# Reshaping a minibinder for a 3CxxC-type domain protein

The target was a 3CxxC-type domain-containing protein from leotiomyceta.

Target sequence: MAKKKTLNPTPETRKFLTFPWHHKDILKAVTPNLTCTWVRKGINDRTADREYTTHVMGNFRCINTTCSTSGWSSKKVAIQIRGYTKNGYNAVVFNQRCKECNQLGTLFLDKESYVERVSYRIQKWAGIKVEQPFYASREGLPHKQELCEGCKRGVCRQANDWA

Starting binder: QEEEEEEEDAYEQAKALSQEYKYIIQQARESGASRRRLRRLRYLFYYFLYYNFGKDNPELFKRLLAQ

All structures and binding outcomes here were predicted by computation, not measured.

## Around the target's R61 and F108

The first trial was E20P/L44E. On the binder's first helix, E20 touched target T10, T13 and R14, making a salt bridge with R14 and a hydrogen bond to its backbone. On the second helix, L44 lay against target R61, I63 and F108. The predicted binding verdict: far worse than the start. No reliable bound structure emerged. Proline may have disrupted the helix, and glutamate probably suited its greasy neighbours poorly.

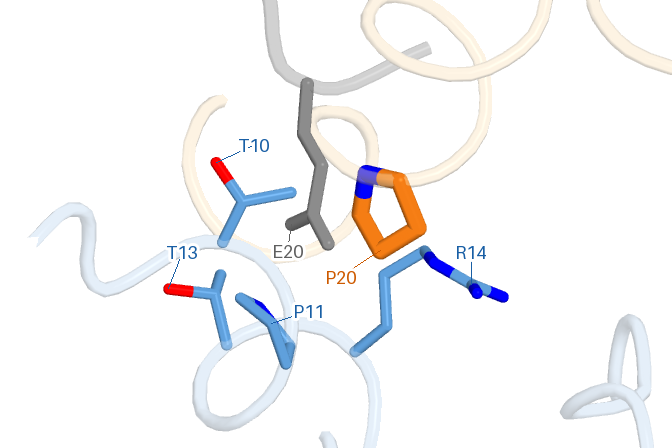
E20P laid onto the earlier pose near target T10, P11, T13 and R14, with the old side chain gray, the new one orange and target residues blue. Dashes in these pictures mark polar contacts in a single prediction; the text goes by what most predictions agree on, which may be fewer bonds.

Next came Y47D, at a binder tyrosine that rested on target F108. This swap was predicted to bind more tightly than the start, and it became the running best. D47 still touched F108 and added a salt bridge to target R61. Pairing with that positive charge likely mattered more than keeping an aromatic ring.

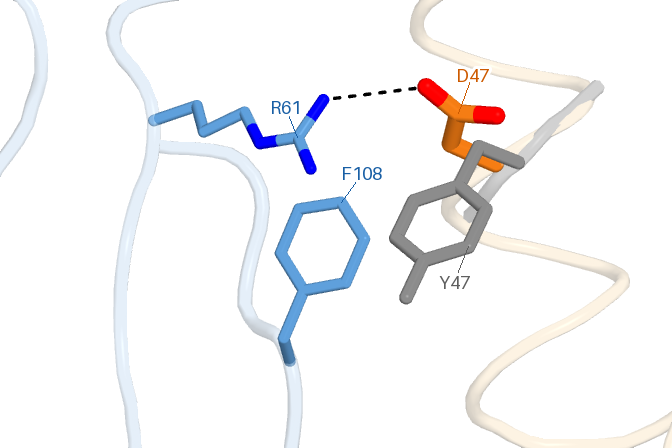
Y47D beside target R61 and F108.

E6A/L44P changed a glutamate that grazed target H23 and the leucine that now touched target R61, I63, T106 and F108. Given these swaps, the binder was expected to bind far worse than the running best. It shifted position, with A6 against H23 and P44 reaching only I63. A proline within a helix was the likelier culprit, though it was not tested alone.

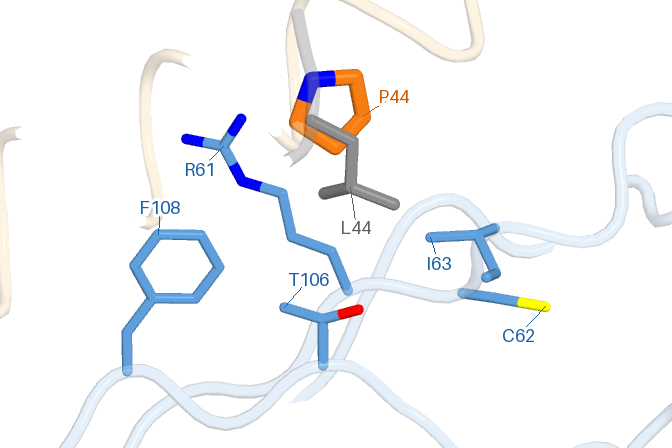
L44P with target R61, I63, T106 and F108.

In D9S/R40K, the binder's D9 had formed a salt bridge with target R40, while the binder's own R40 touched target T65. The computed verdict: steady, so neither swap was kept. S9 only brushed the target arginine, and K40 stayed against T65. The salt bridge seemed dispensable, unless another change offset its loss.

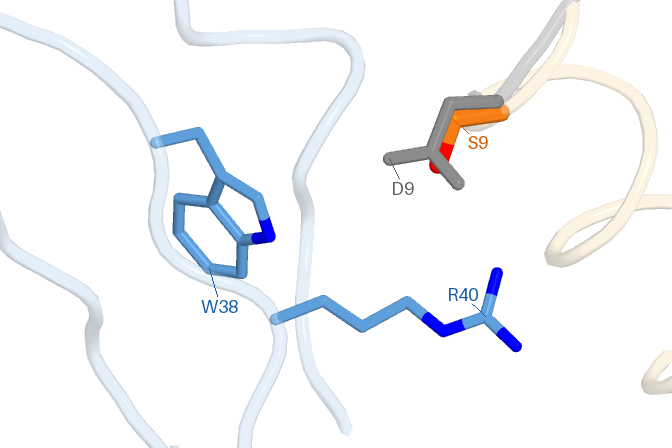
D9S near target W38 and R40.

E20D/L44Q shortened a glutamate that was now hydrogen-bonded to target T13, and put an amide in place of the leucine beside target I63 and F108. For this pair, the prediction was much looser binding. The binder moved: D20 made a salt bridge with target R14, while Q44 touched only target R61. Lost hydrophobic packing plausibly contributed, although either swap could have hurt.

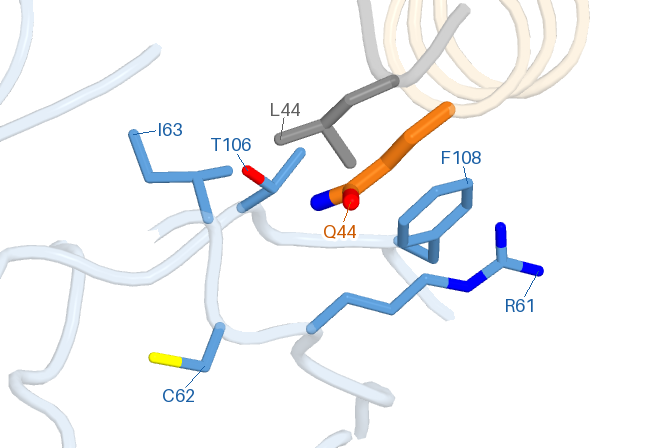
L44Q with target R61, I63, T106 and F108.

## Between the target's W21 and its strands

N52H replaced a binder asparagine that touched target F19, made a backbone hydrogen bond with W21, and hydrogen-bonded to the backbone of target L107 and L109. With histidine there, the binder was expected to bind far worse. H52 touched target F19, F108 and L109 in a shifted pose, but made none of those hydrogen bonds. The ring probably could not reproduce the small amide's geometry.

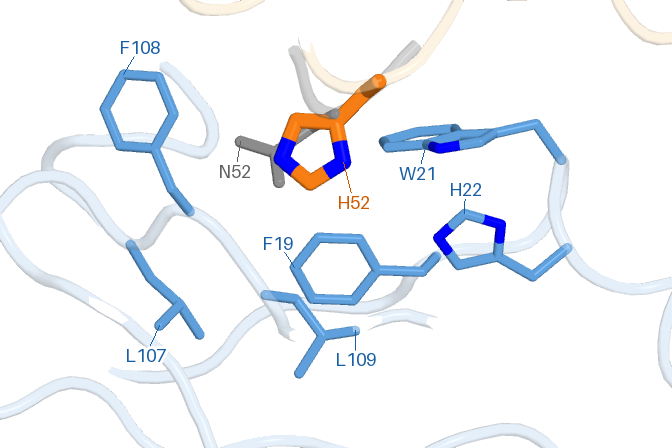
N52H among target F19, W21, L107, F108 and L109.

E20N/I24F altered the binder's contacts with target T13 and R14, respectively. The modelled verdict: much worse binding. N20 merely skimmed target P9 and T10, and F24 reached target I63. Binder F45 lost I63 and binder F48 lost target L107, suggesting that the new ring disturbed nearby packing, though its effect could not be separated from that of E20N.

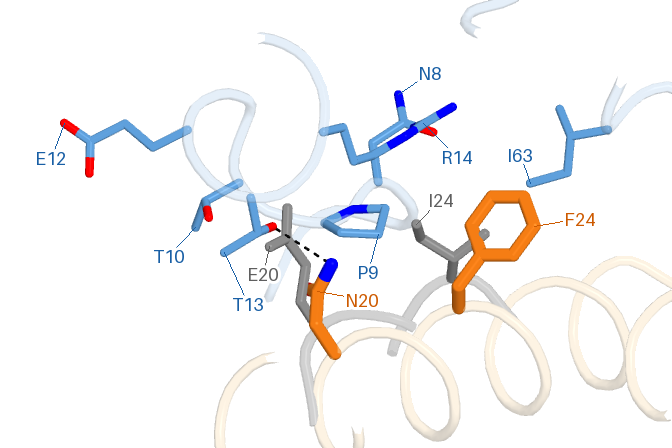
E20N/I24F with target P9, T10, T13, R14 and I63.

F53Q removed a binder ring that leaned on target W21. Here the prediction was far weaker binding. Q53 still touched W21, but binder A14 no longer did. A polar amide was presumably a poor substitute for phenylalanine against the broad face of a tryptophan, even while staying in contact.

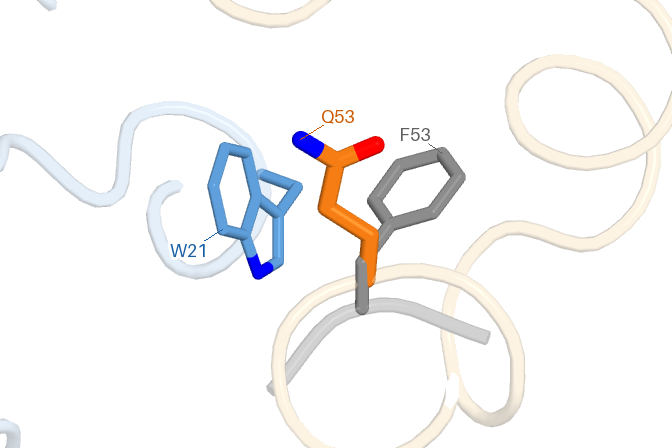
F53Q beside target W21.

L44I changed only the branching of the side chain nestled among target R61, I63, T106 and F108. Given this swap, the binder was expected to bind worse. I44 kept the first three partners but lost F108. Isoleucine branches closer to the backbone than leucine, so the site appeared to select for shape as well as greasiness.

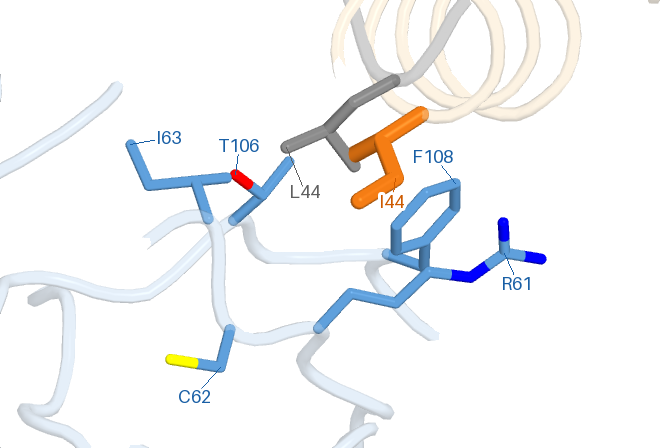
L44I with target R61, I63, T106 and F108.

N52L put a nonpolar side chain of similar size where asparagine had bonded to the backbone of target L107 and L109. The verdict on predicted binding: sharply worse. The binder shifted, and L52 touched only target F19. Leucine's side chain cannot form hydrogen bonds, so roughly matching the size was apparently not enough.

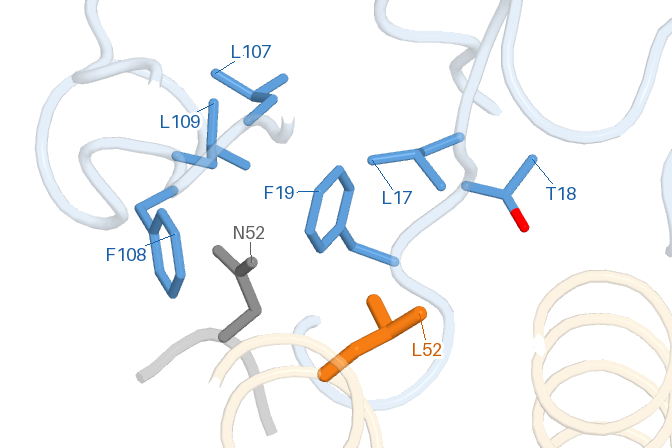
N52L among target F19, L107, F108 and L109.

## Along the binder's first helix and across to L44

A16Y/Y21E changed two binder positions with little direct contact: A16 had no consistent partner, and Y21 only brushed target R14 and L17. This variant was predicted to bind far more loosely than the running best. It could not be placed reliably on the target, and the sparse original contacts did not explain the loss.

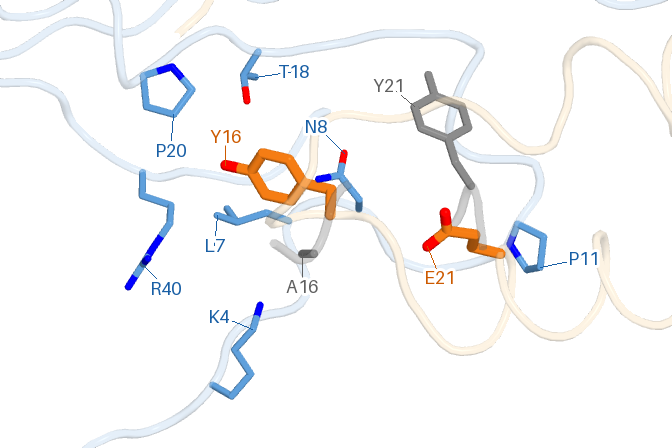
A16Y/Y21E laid onto the earlier pose, near target K4, L7, N8, P11, T18, P20 and R40.

L17A trimmed the binder leucine that sat against the target's own L17. With alanine there, binding was expected to be worse. A17 had no lasting contact with the target, and the other contacts were unchanged. The simplest reading was that a methyl group could not span the gap that leucine had filled.

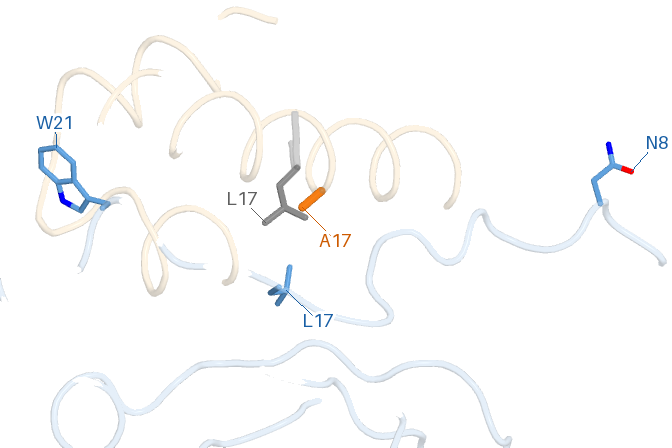
Binder L17A with target N8, L17 and W21.

E6Q/L44W neutralized the glutamate near target H23 and enlarged the leucine beside target I63 and F108. The computed verdict: far worse binding. In the altered pose, Q6 touched target H23 and W38, while W44 met target R61, C62 and I63 but missed T106 and F108. Tryptophan was probably too bulky for the site, although E6Q may have contributed.

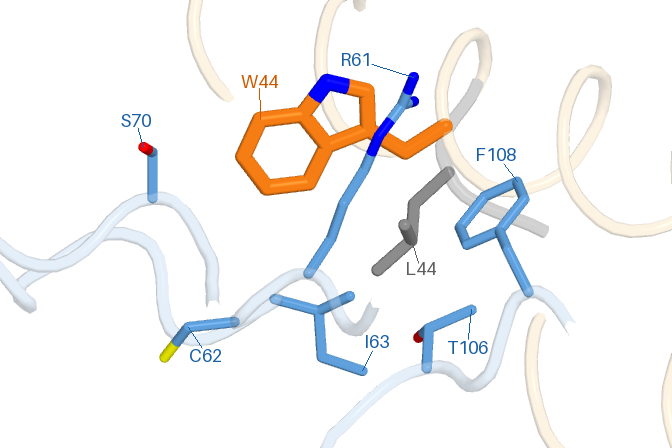
L44W with target R61, C62, I63, T106 and F108.

In E6D/A14T, binder E6 had lightly touched target H23, and A14 had rested on target W21. The pair was predicted to bind more loosely. D6 had no stable partner, while T14 stayed against W21. The shorter acid's reach or threonine's lower preference for helices could have been responsible; the contacts did not settle it.

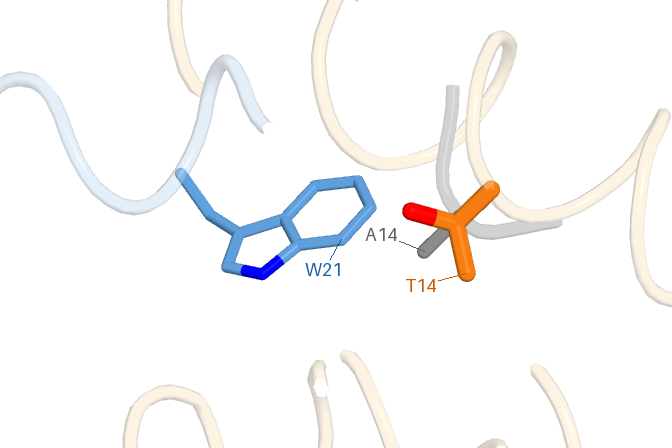
A14T beside target W21.

## The binder's second helix

L44K brought a positive charge to the position that touched target R61, I63, T106 and F108. Given lysine, the binder was expected to bind much worse. K44 hydrogen-bonded to the backbone of target C62 but gave up the leucine's packing. That bond was likely poor compensation, particularly with the positive R61 nearby.

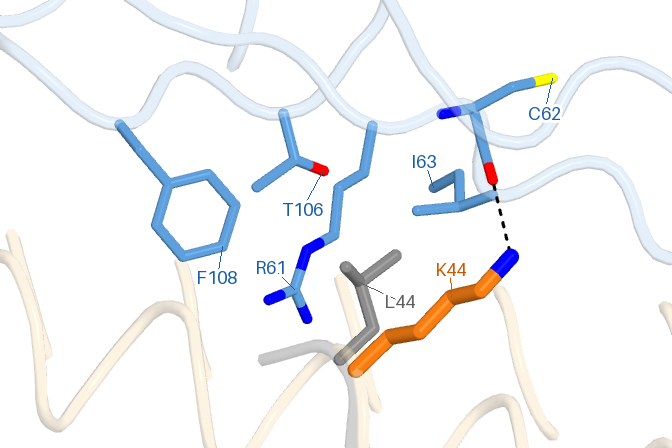
L44K with target R61, C62, I63, T106 and F108.

N52Q kept the amide that bonded to the backbone of target L107 and L109, but set it one carbon farther out. The predicted verdict: a large drop in binding. The binder moved, leaving Q52 with only glancing contacts around target F19, W21 and L107 through L109. The hydrogen bonds seemed to depend on the amide's exact reach.

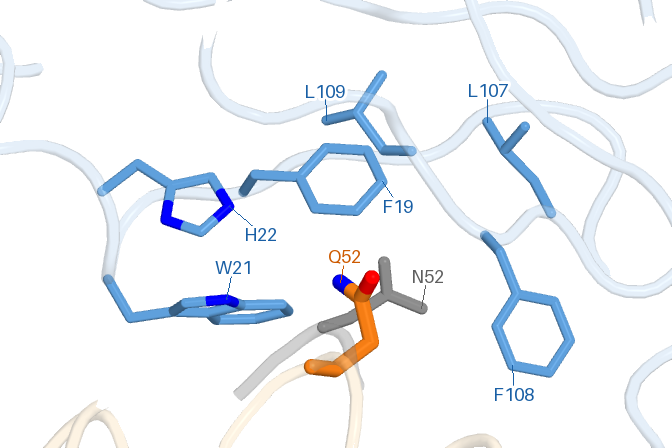
N52Q among target F19, W21, H22, L107 and L109.

Q13R/N52Y replaced that same asparagine, along with a binder glutamine lying against target P20 and R40. For these swaps, modelled binding was far looser. R13 touched target P20 and W21. Y52 did hydrogen-bond to the backbone of target L107 and L109, but the backbone bond with W21 disappeared and the pose shifted. Accommodating the larger ring may have displaced the binder, though Q13R could share the blame.

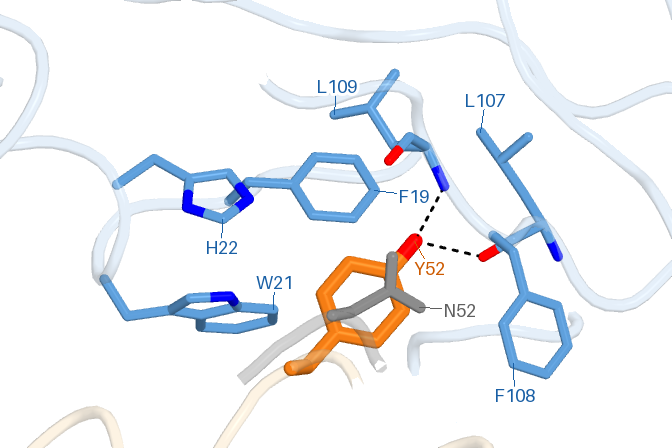
N52Y among target F19, W21, L107, F108 and L109.

## The target's R40, T65 and I63

D9E/R37Q lengthened the binder acid paired with target R40 and replaced a binder arginine that hardly reached target N64 and T65. With both swaps, the binder was expected to bind better, and it became the running best. E9 kept the salt bridge and also lay against R40, while Q37 settled on T65 and hydrogen-bonded to it. A closer fit at either loop, or both, could explain the gain.

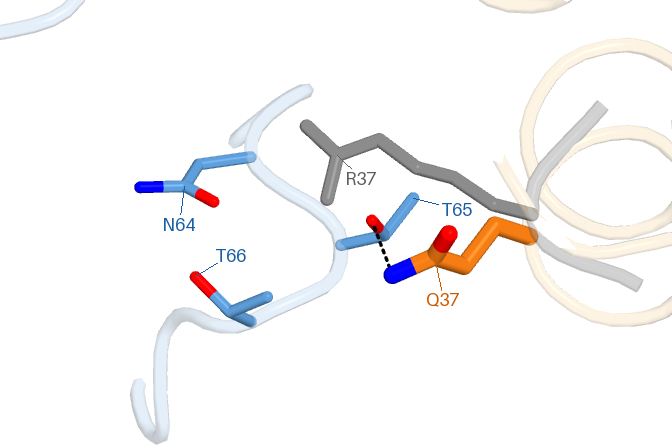
R37Q near target N64, T65 and T66.

L44E was then tried alone on this running best, where the leucine still touched target R61, I63, T106 and F108. The computed verdict: far worse binding. E44 retained only I63, the pose shifted, and binder E9 lost its salt bridge with target R40. Despite the nearby R61, this position seemed to need nonpolar packing more than an opposite charge.

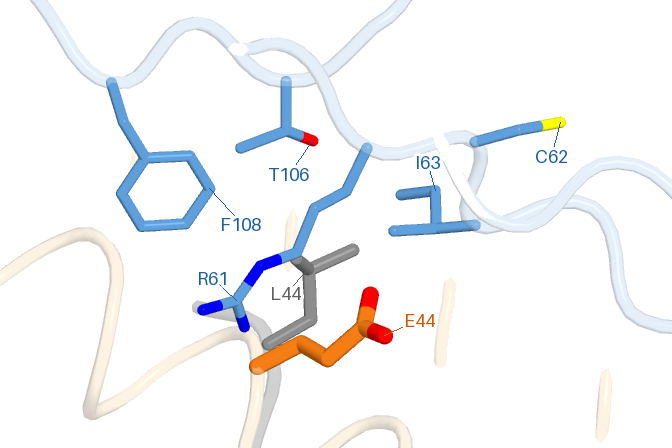
L44E with target R61, I63, T106 and F108.

## The whole interface

The best design overall carried D9E/R37Q/Y47D. It was predicted to bind far better than the start, with a confidently modelled interface.

Final binder: QEEEEEEEEAYEQAKALSQEYKYIIQQARESGASRRQLRRLRYLFYDFLYYNFGKDNPELFKRLLAQ

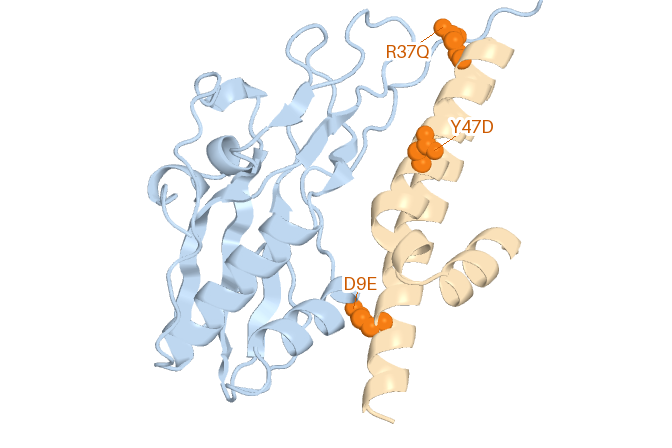
The final complex, with the target pale blue, the binder pale orange and the side chains of D9E/R37Q/Y47D as orange spheres.

The predictions favored a binder anchored by three residues on its second helix. Position 44 did best with leucine against target R61, I63, T106 and F108, and even isoleucine fell short. Position 52 called for asparagine, whose short amide appeared to fit the backbone of target L107 and L109 without displacing the binder. At position 53, phenylalanine was strongly preferred to glutamine against target W21. On the first helix, binder L17 added useful hydrophobic reach. Binder F45, F48 and Y51 also lined the interface, but were never varied.

Around that core, the predictions favored well-matched polar groups: aspartate at binder position 47 facing target R61 and, as a pair, glutamate at 9 and glutamine at 37 facing target R40 and T65. They argued against charge at binder position 44 and against longer, bulkier or nonpolar replacements at 52. On the less direct evidence of paired swaps, they also discouraged prolines within the helices, tryptophan at 44, and treating positions such as 16 and 21 as free to change just because they scarcely touched the target.